A protein surface that mixes greasy side chains, charges and backbone polar groups poses an awkward chemical problem. A binder that covers it displaces water, and every polar group that loses its water needs some compensation. The site considered here, on the S-adenosylmethionine decarboxylase proenzyme of Halanaerobium, was such a surface, assembled from helix, loop and strand. All structures and binding effects described here were computed rather than measured, and they may be mistaken.

The target sequence was: MIKTKKEILGKHIVLEISECNNKKLNDVEFVEKIMVKAALTAGLEISDVVFNQFKSQGVTGVVMIAESHLTIHTWPELGYAAVDLFTCSQSFNTFAAVDLIKEKFEAKRTEVEEIKRGTIKENKLSSLIHFC

The starting design, an 82-residue minibinder, was: NKNRNYNAMTKEEIIEALLEILRDEVGSSDEEIEIARRGSQFMSEKKLRAVLKVIDDSEEPVLQRVARNFIRMAARALRRNQ

This is the structural model for those sequences.
Amino acid sequence: MIKTKKEILGKHIVLEISECNNKKLNDVEFVEKIMVKAALTAGLEISDVVFNQFKSQGVTGVVMIAESHLTIHTWPELGYAAVDLFTCSQSFNTFAAVDLIKEKFEAKRTEVEEIKRGTIKENKLSSLIHFC
Amino acid sequence: NKNRNYNAMTKEEIIEALLEILRDEVGSSDEEIEIARRGSQFMSEKKLRAVLKVIDDSEEPVLQRVARNFIRMAARALRRNQ
Repeated sequence: MIKTKKEILGKHIVLEISECNNKKLNDVEFVEKIMVKAALTAGLEISDVVFNQFKSQGVTGVVMIAESHLTIHTWPELGYAAVDLFTCSQSFNTFAAVDLIKEKFEAKRTEVEEIKRGTIKENKLSSLIHFC
Repeated sequence: NKNRNYNAMTKEEIIEALLEILRDEVGSSDEEIEIARRGSQFMSEKKLRAVLKVIDDSEEPVLQRVARNFIRMAARALRRNQ
């Protein structure tokens, strides 16, 4: 049941990490371990993981979660990764996951935005997609 | 033991390593350990190996959170297969 106030169906955390450790961003086993750890630390139940190393450079991957998903794409040559976390649950500790990801990839610059999904109009969803 | 050869471990070895950590490092109750043992039988080896790698890499307070989450996953797996 959706209340008449600002109830949402889910939230989407968009995390940009920059000036990261390039070698870690290009290590598919490390990237998978950290993303799984972030999911487990946040209290999420993992249903599957799929991670691939690009032939040139970079890792792409997904942690499938019963009520969510957590994805990452890395550009090691730029020291950059784009991380997306979508969850339908309010019991999930997004900041614990974000903090762990920042720390383990040694990001010196981070931008995070939370986007409400499935809202009854009150927002600015499109304008929040631009970081900074 | 964080110097494991994860790829050479059988599913049974992975489960036993997880249960030892729950007992010796996390301090889980006997009931929680038994739920984890039984439920792990119905979890994939791939998922169990991923969990073990993370638990081995975890320190307090993260270790308690990851362990609790693992027990919850095992309990759900057990319920689905009873």

The binder approached with its third and fourth helices. From helix 3, Lys46 and Lys47 reached the target's stretch from Ile46 to Val49, while Val54 and Asp57 faced the target helix bearing Lys33, Val36, Lys37 and Leu40. From helix 4, Val66 and Asn69 met the target around Leu40, and Met73 and Arg76 met its Glu45. Each candidate carried one mutation and was compared with the template, the best design up to that point. Only a mutation that improved on the template was carried forward.

N69D was assessed for its effect on binding, and the prediction was strongly unfavorable. The binder's Asn69, on helix 4, had hydrogen-bonded to the backbone of the target's Leu40 and Leu44. With aspartate, no reliable bound arrangement emerged. Aspartate has nearly the shape of asparagine but cannot ordinarily donate a hydrogen bond, and its charge was probably unwelcome near backbone carbonyls and the target's Glu45.

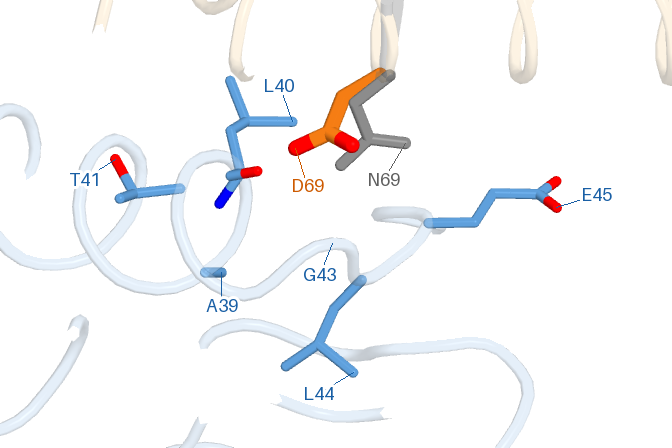
N69D laid onto the earlier design's pose near the target's Leu40, Gly43 and Leu44, with the old side chain gray, the new one orange and target residues blue. Only one of the repeated predictions is pictured each time, with dashes for its possible hydrogen bonds; the discussion ignores those that don't recur across predictions.

With K47L, the binder was predicted to bind much more strongly, and this candidate became the template. Lys47, on helix 3, had lain against the target's Ile46 and Ser47 and hydrogen-bonded to the Ile46 backbone. Leucine gave up that bond but kept the packing, and the binder's Arg72 gained a salt bridge to the target's Glu45. Leucine plausibly covered this patch without the cost of stripping water from a charge.

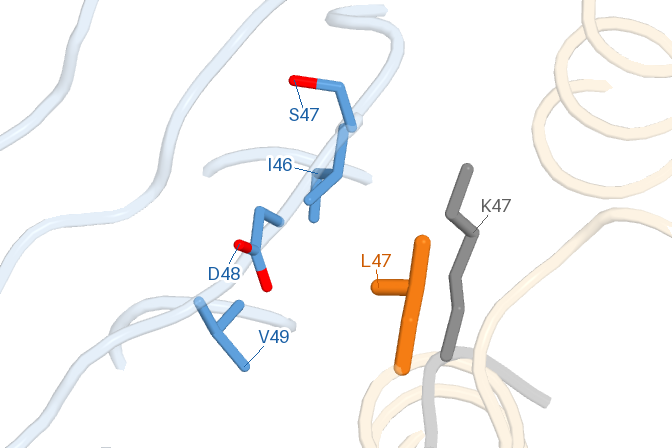
K47L beside the target's Ile46, Ser47, Asp48 and Val49.

N69K, on helix 4, weakened modelled binding. Lysine spread across the target's Leu40, Gly43, Leu44 and Glu45, and a hydrogen bond to the Gly43 backbone replaced those that asparagine had made to Leu40 and Leu44. Touching more of the target was not enough: this spot seemed to dislike a charge of either sign.

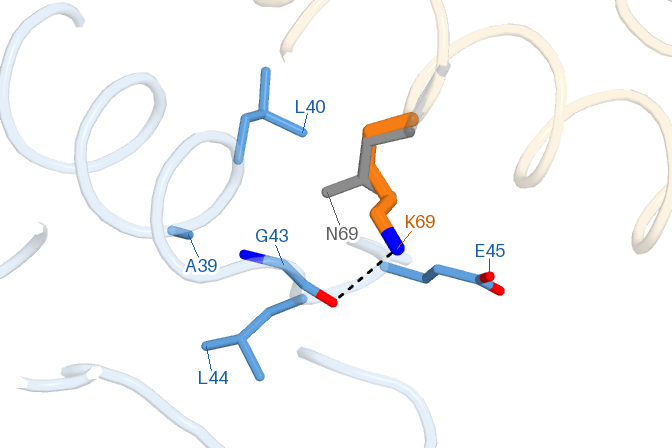
N69K among the target's Leu40, Gly43, Leu44 and Glu45.

The M73E variant was expected to be far less able to bind. In the template, Met73 of helix 4 rested on the target's Leu40, Glu45 and Ile46, whereas the mutant could not be docked with confidence. Glutamate would have put a negative charge between hydrophobic side chains and beside another carboxylate, a likely double penalty.

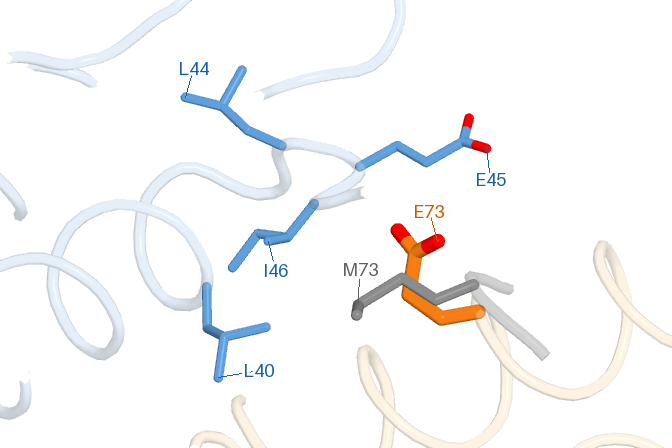
M73E with the target's Leu40, Glu45 and Ile46.

For K46D, the computed verdict was sharply unfavorable. The binder's Lys46, on helix 3, had formed a salt bridge with the target's Asp48, and had both packed against Val49 and hydrogen-bonded to its backbone. The mutant's placement was uncertain. Presumably the short, acidic side chain lacked the necessary reach and turned attraction to Asp48 into repulsion.

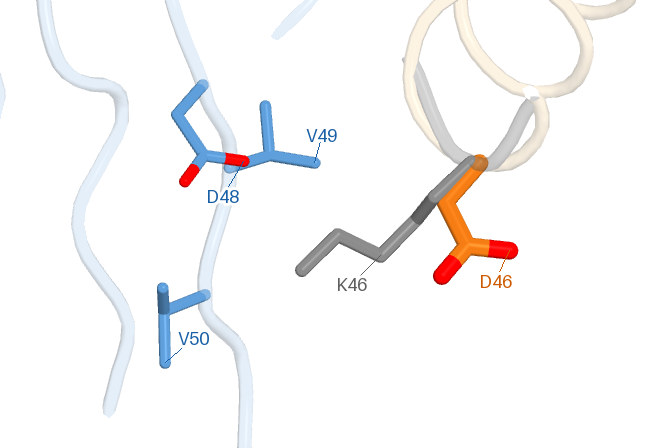
K46D superimposed on the earlier design's pose, by the target's Asp48, Val49 and Val50.

The binder carrying L47D was predicted to bind far more weakly than the template. Leucine's packing on the target's Ile46 and Ser47 gave way to no dependable complex at all. Aspartate offers little hydrophobic surface, holds water tightly and would have sat near the target's Asp48, any of which could have contributed.

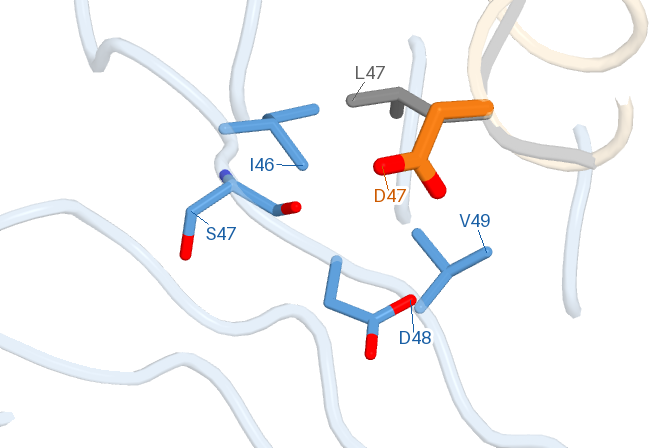
L47D overlaid on the earlier design's pose, alongside the target's Ile46, Ser47 and Asp48.

R72K, on helix 4, left computed binding about where it was, and arginine stayed. Arg72 had packed on the target's Glu45, formed a salt bridge with it and hydrogen-bonded to the Gly43 backbone. Lysine retained only the packing. Those particular polar bonds were apparently dispensable, at least while the side chain remained long and positive.

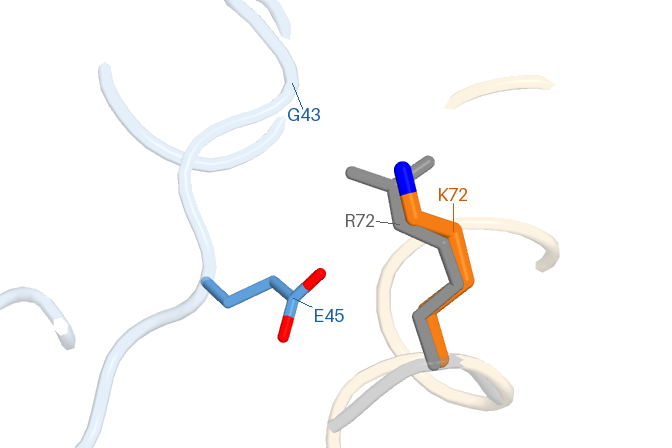
R72K next to the target's Gly43 and Glu45.

The V51T variant was predicted to be much less capable of binding. Val51, on helix 3, had only grazed the target's Leu40, and threonine made no lasting contact. The binder also shifted on the target, and its Arg72 lost the salt bridge to Glu45. So faint an original contact hardly explains the loss; perhaps exchanging a methyl for a hydroxyl disturbed the way the helix was seated.

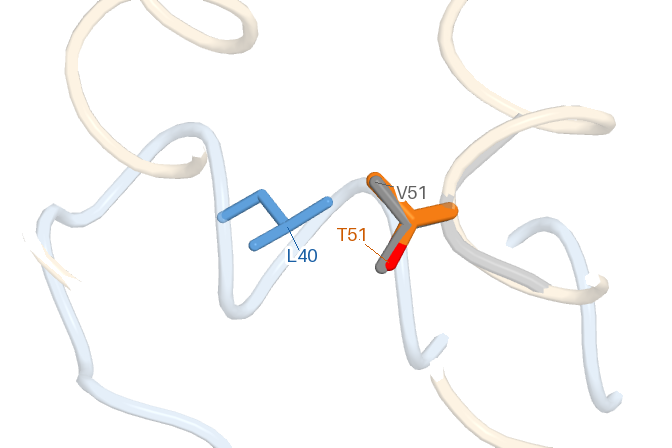
V51T near the target's Leu40.

When V54F was evaluated, the predicted effect was highly unfavorable. Val54, on helix 3, had nestled among the target's Lys33, Val36, Lys37 and Leu40, and with phenylalanine no convincing complex was found. Both residues are hydrophobic, so size was the likely problem: a rigid ring probably could not fit where valine did.

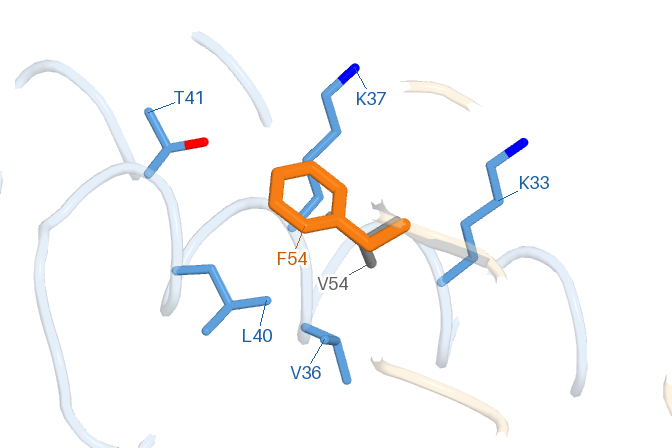
V54F facing the target's Lys33, Val36, Lys37 and Leu40.

With N69L, the binder was expected to bind about as strongly as the template, which was retained. Leucine lay against the target's Gly43 and Glu45 without asparagine's backbone hydrogen bonds, and the binder's Lys46 lost its bond to the target's Val49 backbone. Hydrogen bonding at position 69 thus appeared optional, since an uncharged, nonpolar residue did about as well.

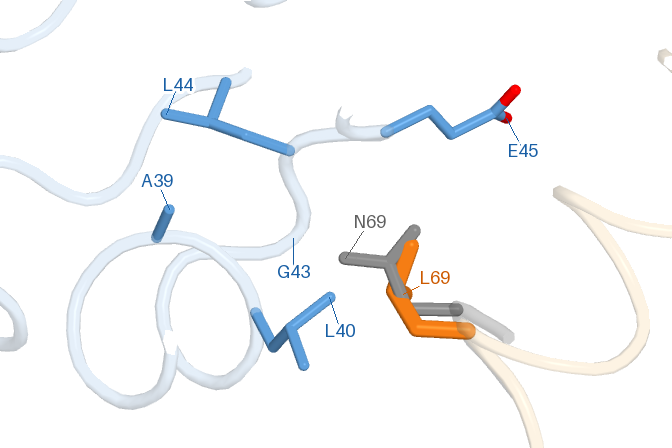
N69L beside the target's Leu40, Gly43 and Glu45.

S58E, in the binder loop after helix 3, strengthened predicted binding and was added to the template. Serine had scarcely reached the target's Lys37; glutamate packed against it and formed a salt bridge. The binder's Asp57 gave up its own salt bridge and backbone hydrogen bond to Lys37, while its Ala50 came to rest on the target's Val36. The lysine had changed partners, and the longer acid may have met it more comfortably.

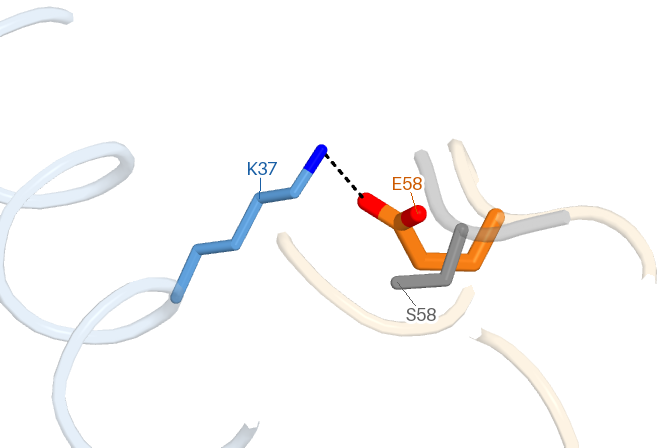
S58E with the target's Lys37.

N69L, now made on the template containing Glu58, was again predicted to leave the binder about as able to bind, and was not kept. This time leucine covered the target's Leu40, Gly43, Leu44 and Glu45. The binder's Ser44 gained a hydrogen bond to the target's Asp48, but its Arg65 left Thr41 and its Arg72 lost the bond to the Gly43 backbone. Broader packing seemed only to offset the lost interactions.

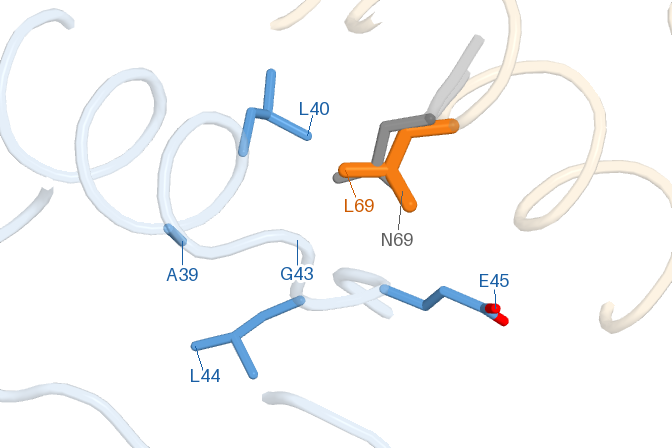
N69L with the target's Leu40, Gly43, Leu44 and Glu45.

The computed assessment of R72L was unfavorable. Where arginine had engaged the target's Gly43 and Glu45, leucine held no stable contact. The binder's Arg80 picked up a salt bridge to Glu45, evidently without making up the difference. Taken with the tolerated lysine, this suggested that position 72 needed length, positive charge or both.

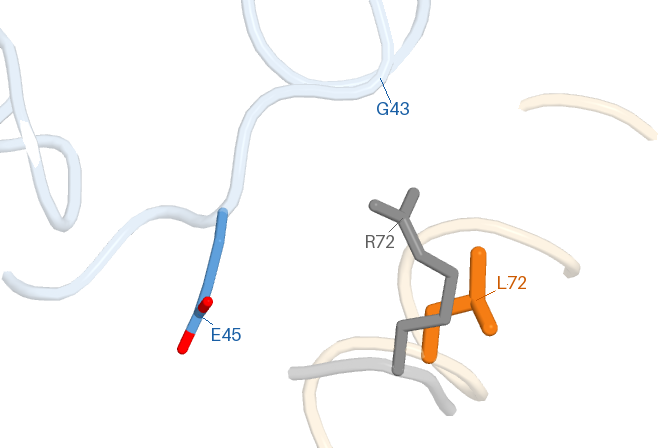
R72L near the target's Gly43 and Glu45.

The R76F binder was modelled as binding much more weakly. Arg76, on helix 4, had formed a salt bridge with the target's Glu45, and phenylalanine merely leaned on that residue. The binder's Arg72 also lost its packing and salt bridge there. An aromatic ring had probably screened the carboxylate from water while depriving it of charged partners.

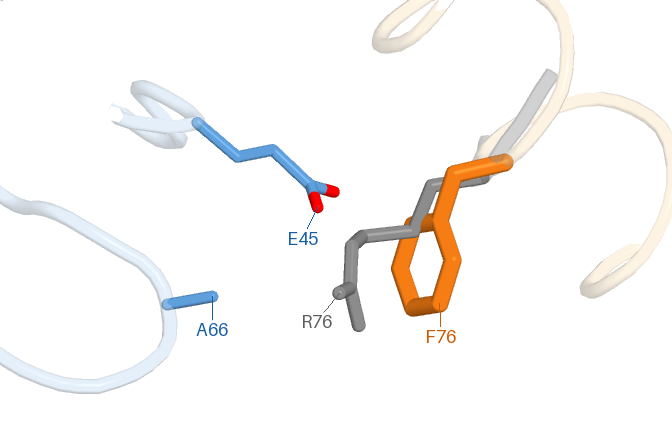
R76F with the target's Glu45 and Ala66.

A50K, on helix 3, greatly weakened predicted binding. Alanine had touched the target's Val36; lysine instead reached Glu32 and Val49, forming a salt bridge with Glu32. Meanwhile the binder's Lys46, Leu47 and Val54 lost their packing on the target's Val49, Ser47 and Lys33, respectively. The larger side chain may have wedged the helix away, costing more than the new ion pair returned.

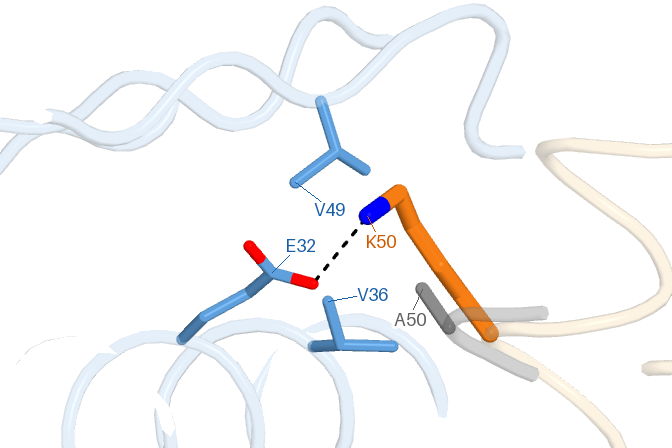
A50K among the target's Glu32, Val36 and Val49.

The L47Q variant was expected to be less able to bind. Glutamine kept leucine's packing on the target's Ile46 and Ser47 and restored the hydrogen bond to the Ile46 backbone. Salt bridges appeared from the binder's Lys46, Lys53 and Arg80 to the target's Asp48, Glu32 and Glu45, respectively, but the binder's Lys46, Val54 and Val66 each lost some packing. Leucine had now outperformed lysine, aspartate and glutamine, suggesting that nonpolar coverage mattered more here than hydrogen bonding.

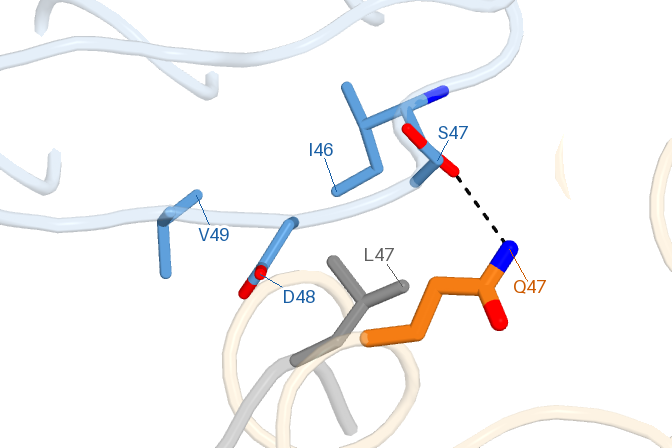
L47Q beside the target's Ile46 and Ser47.

N69T received a favorable prediction and entered the template. Like asparagine, threonine packed on the target's Leu40 and Gly43 and hydrogen-bonded to the Leu40 backbone, though it dropped the bond to Leu44. The binder's Met73 regained contact with the target's Leu40, while its Ala50 came off Val36. Threonine may have succeeded by combining a hydroxyl and a methyl in one compact, uncharged side chain.

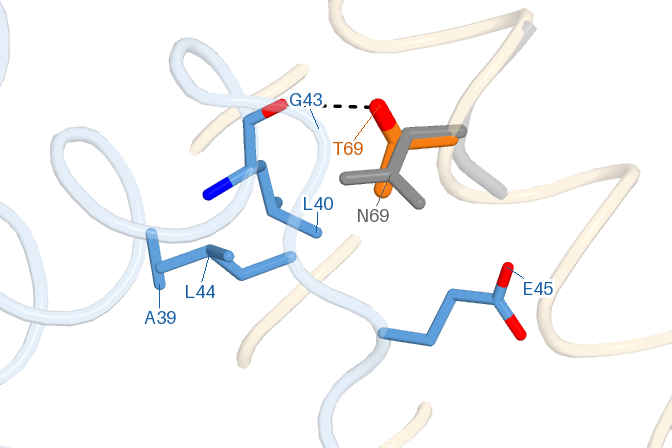
N69T with the target's Leu40, Gly43 and Leu44.

With R65K, predicted binding was about as strong as the template's, so the mutation was not adopted. Arg65, on helix 4, had packed on the target's Thr41, whereas lysine just brushed Leu40 and Thr41. That packing probably contributed little.

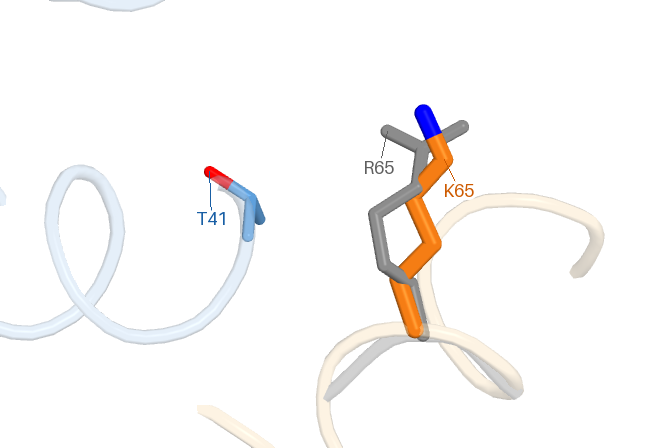
R65K near the target's Thr41.

R76K, on helix 4, left modelled binding essentially unchanged and was not carried forward. Lysine preserved the salt bridge to the target's Glu45, although the binder's Met73 slipped off Leu40. Set against phenylalanine, this implied that the positive charge mattered more than which residue supplied it.

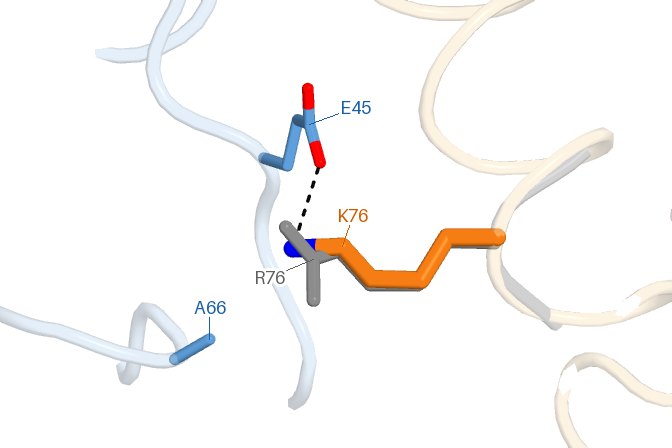
R76K with the target's Glu45 and Ala66.

The best design combined K47L, S58E and N69T. It had a confidently modelled interface and was predicted to bind far better than the starting design.

Its sequence was: NKNRNYNAMTKEEIIEALLEILRDEVGSSDEEIEIARRGSQFMSEKLLRAVLKVIDDEEEPVLQRVARTFIRMAARALRRNQ

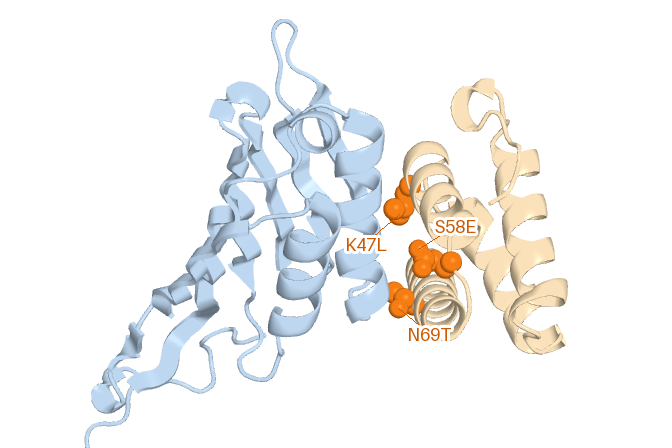
The whole final complex, with the target pale blue, the binder pale orange and the side chains that differ from the start shown as orange spheres.

The predictions favored a closely fitted, largely nonpolar center. The binder's Val51, Val54, Val66 and Met73 gathered around the target's Leu40, and its Leu47 covered the target's Ile46 and Ser47. Binder position 69, against the target's loop backbone, preferred an uncharged residue, with threonine the best of those tried. Around this center, the predictions favored complementary charges: the binder's Lys46 toward the target's Asp48, Glu58 toward Lys37, and arginine or lysine at binder positions 72 and 76 toward Glu45. The binder's Asp57 also paired with the target's Lys33, though it was never varied.

The changes to avoid, by these predictions, were acids at binder positions 46, 47, 69 and 73, lysine at 69, polar substitutes at 47 and 51, bulky side chains at 50 and 54, and hydrophobic replacements at 72 and 76. New salt bridges did not rescue the candidates at positions 47 and 50 that gave up packing along helix 3.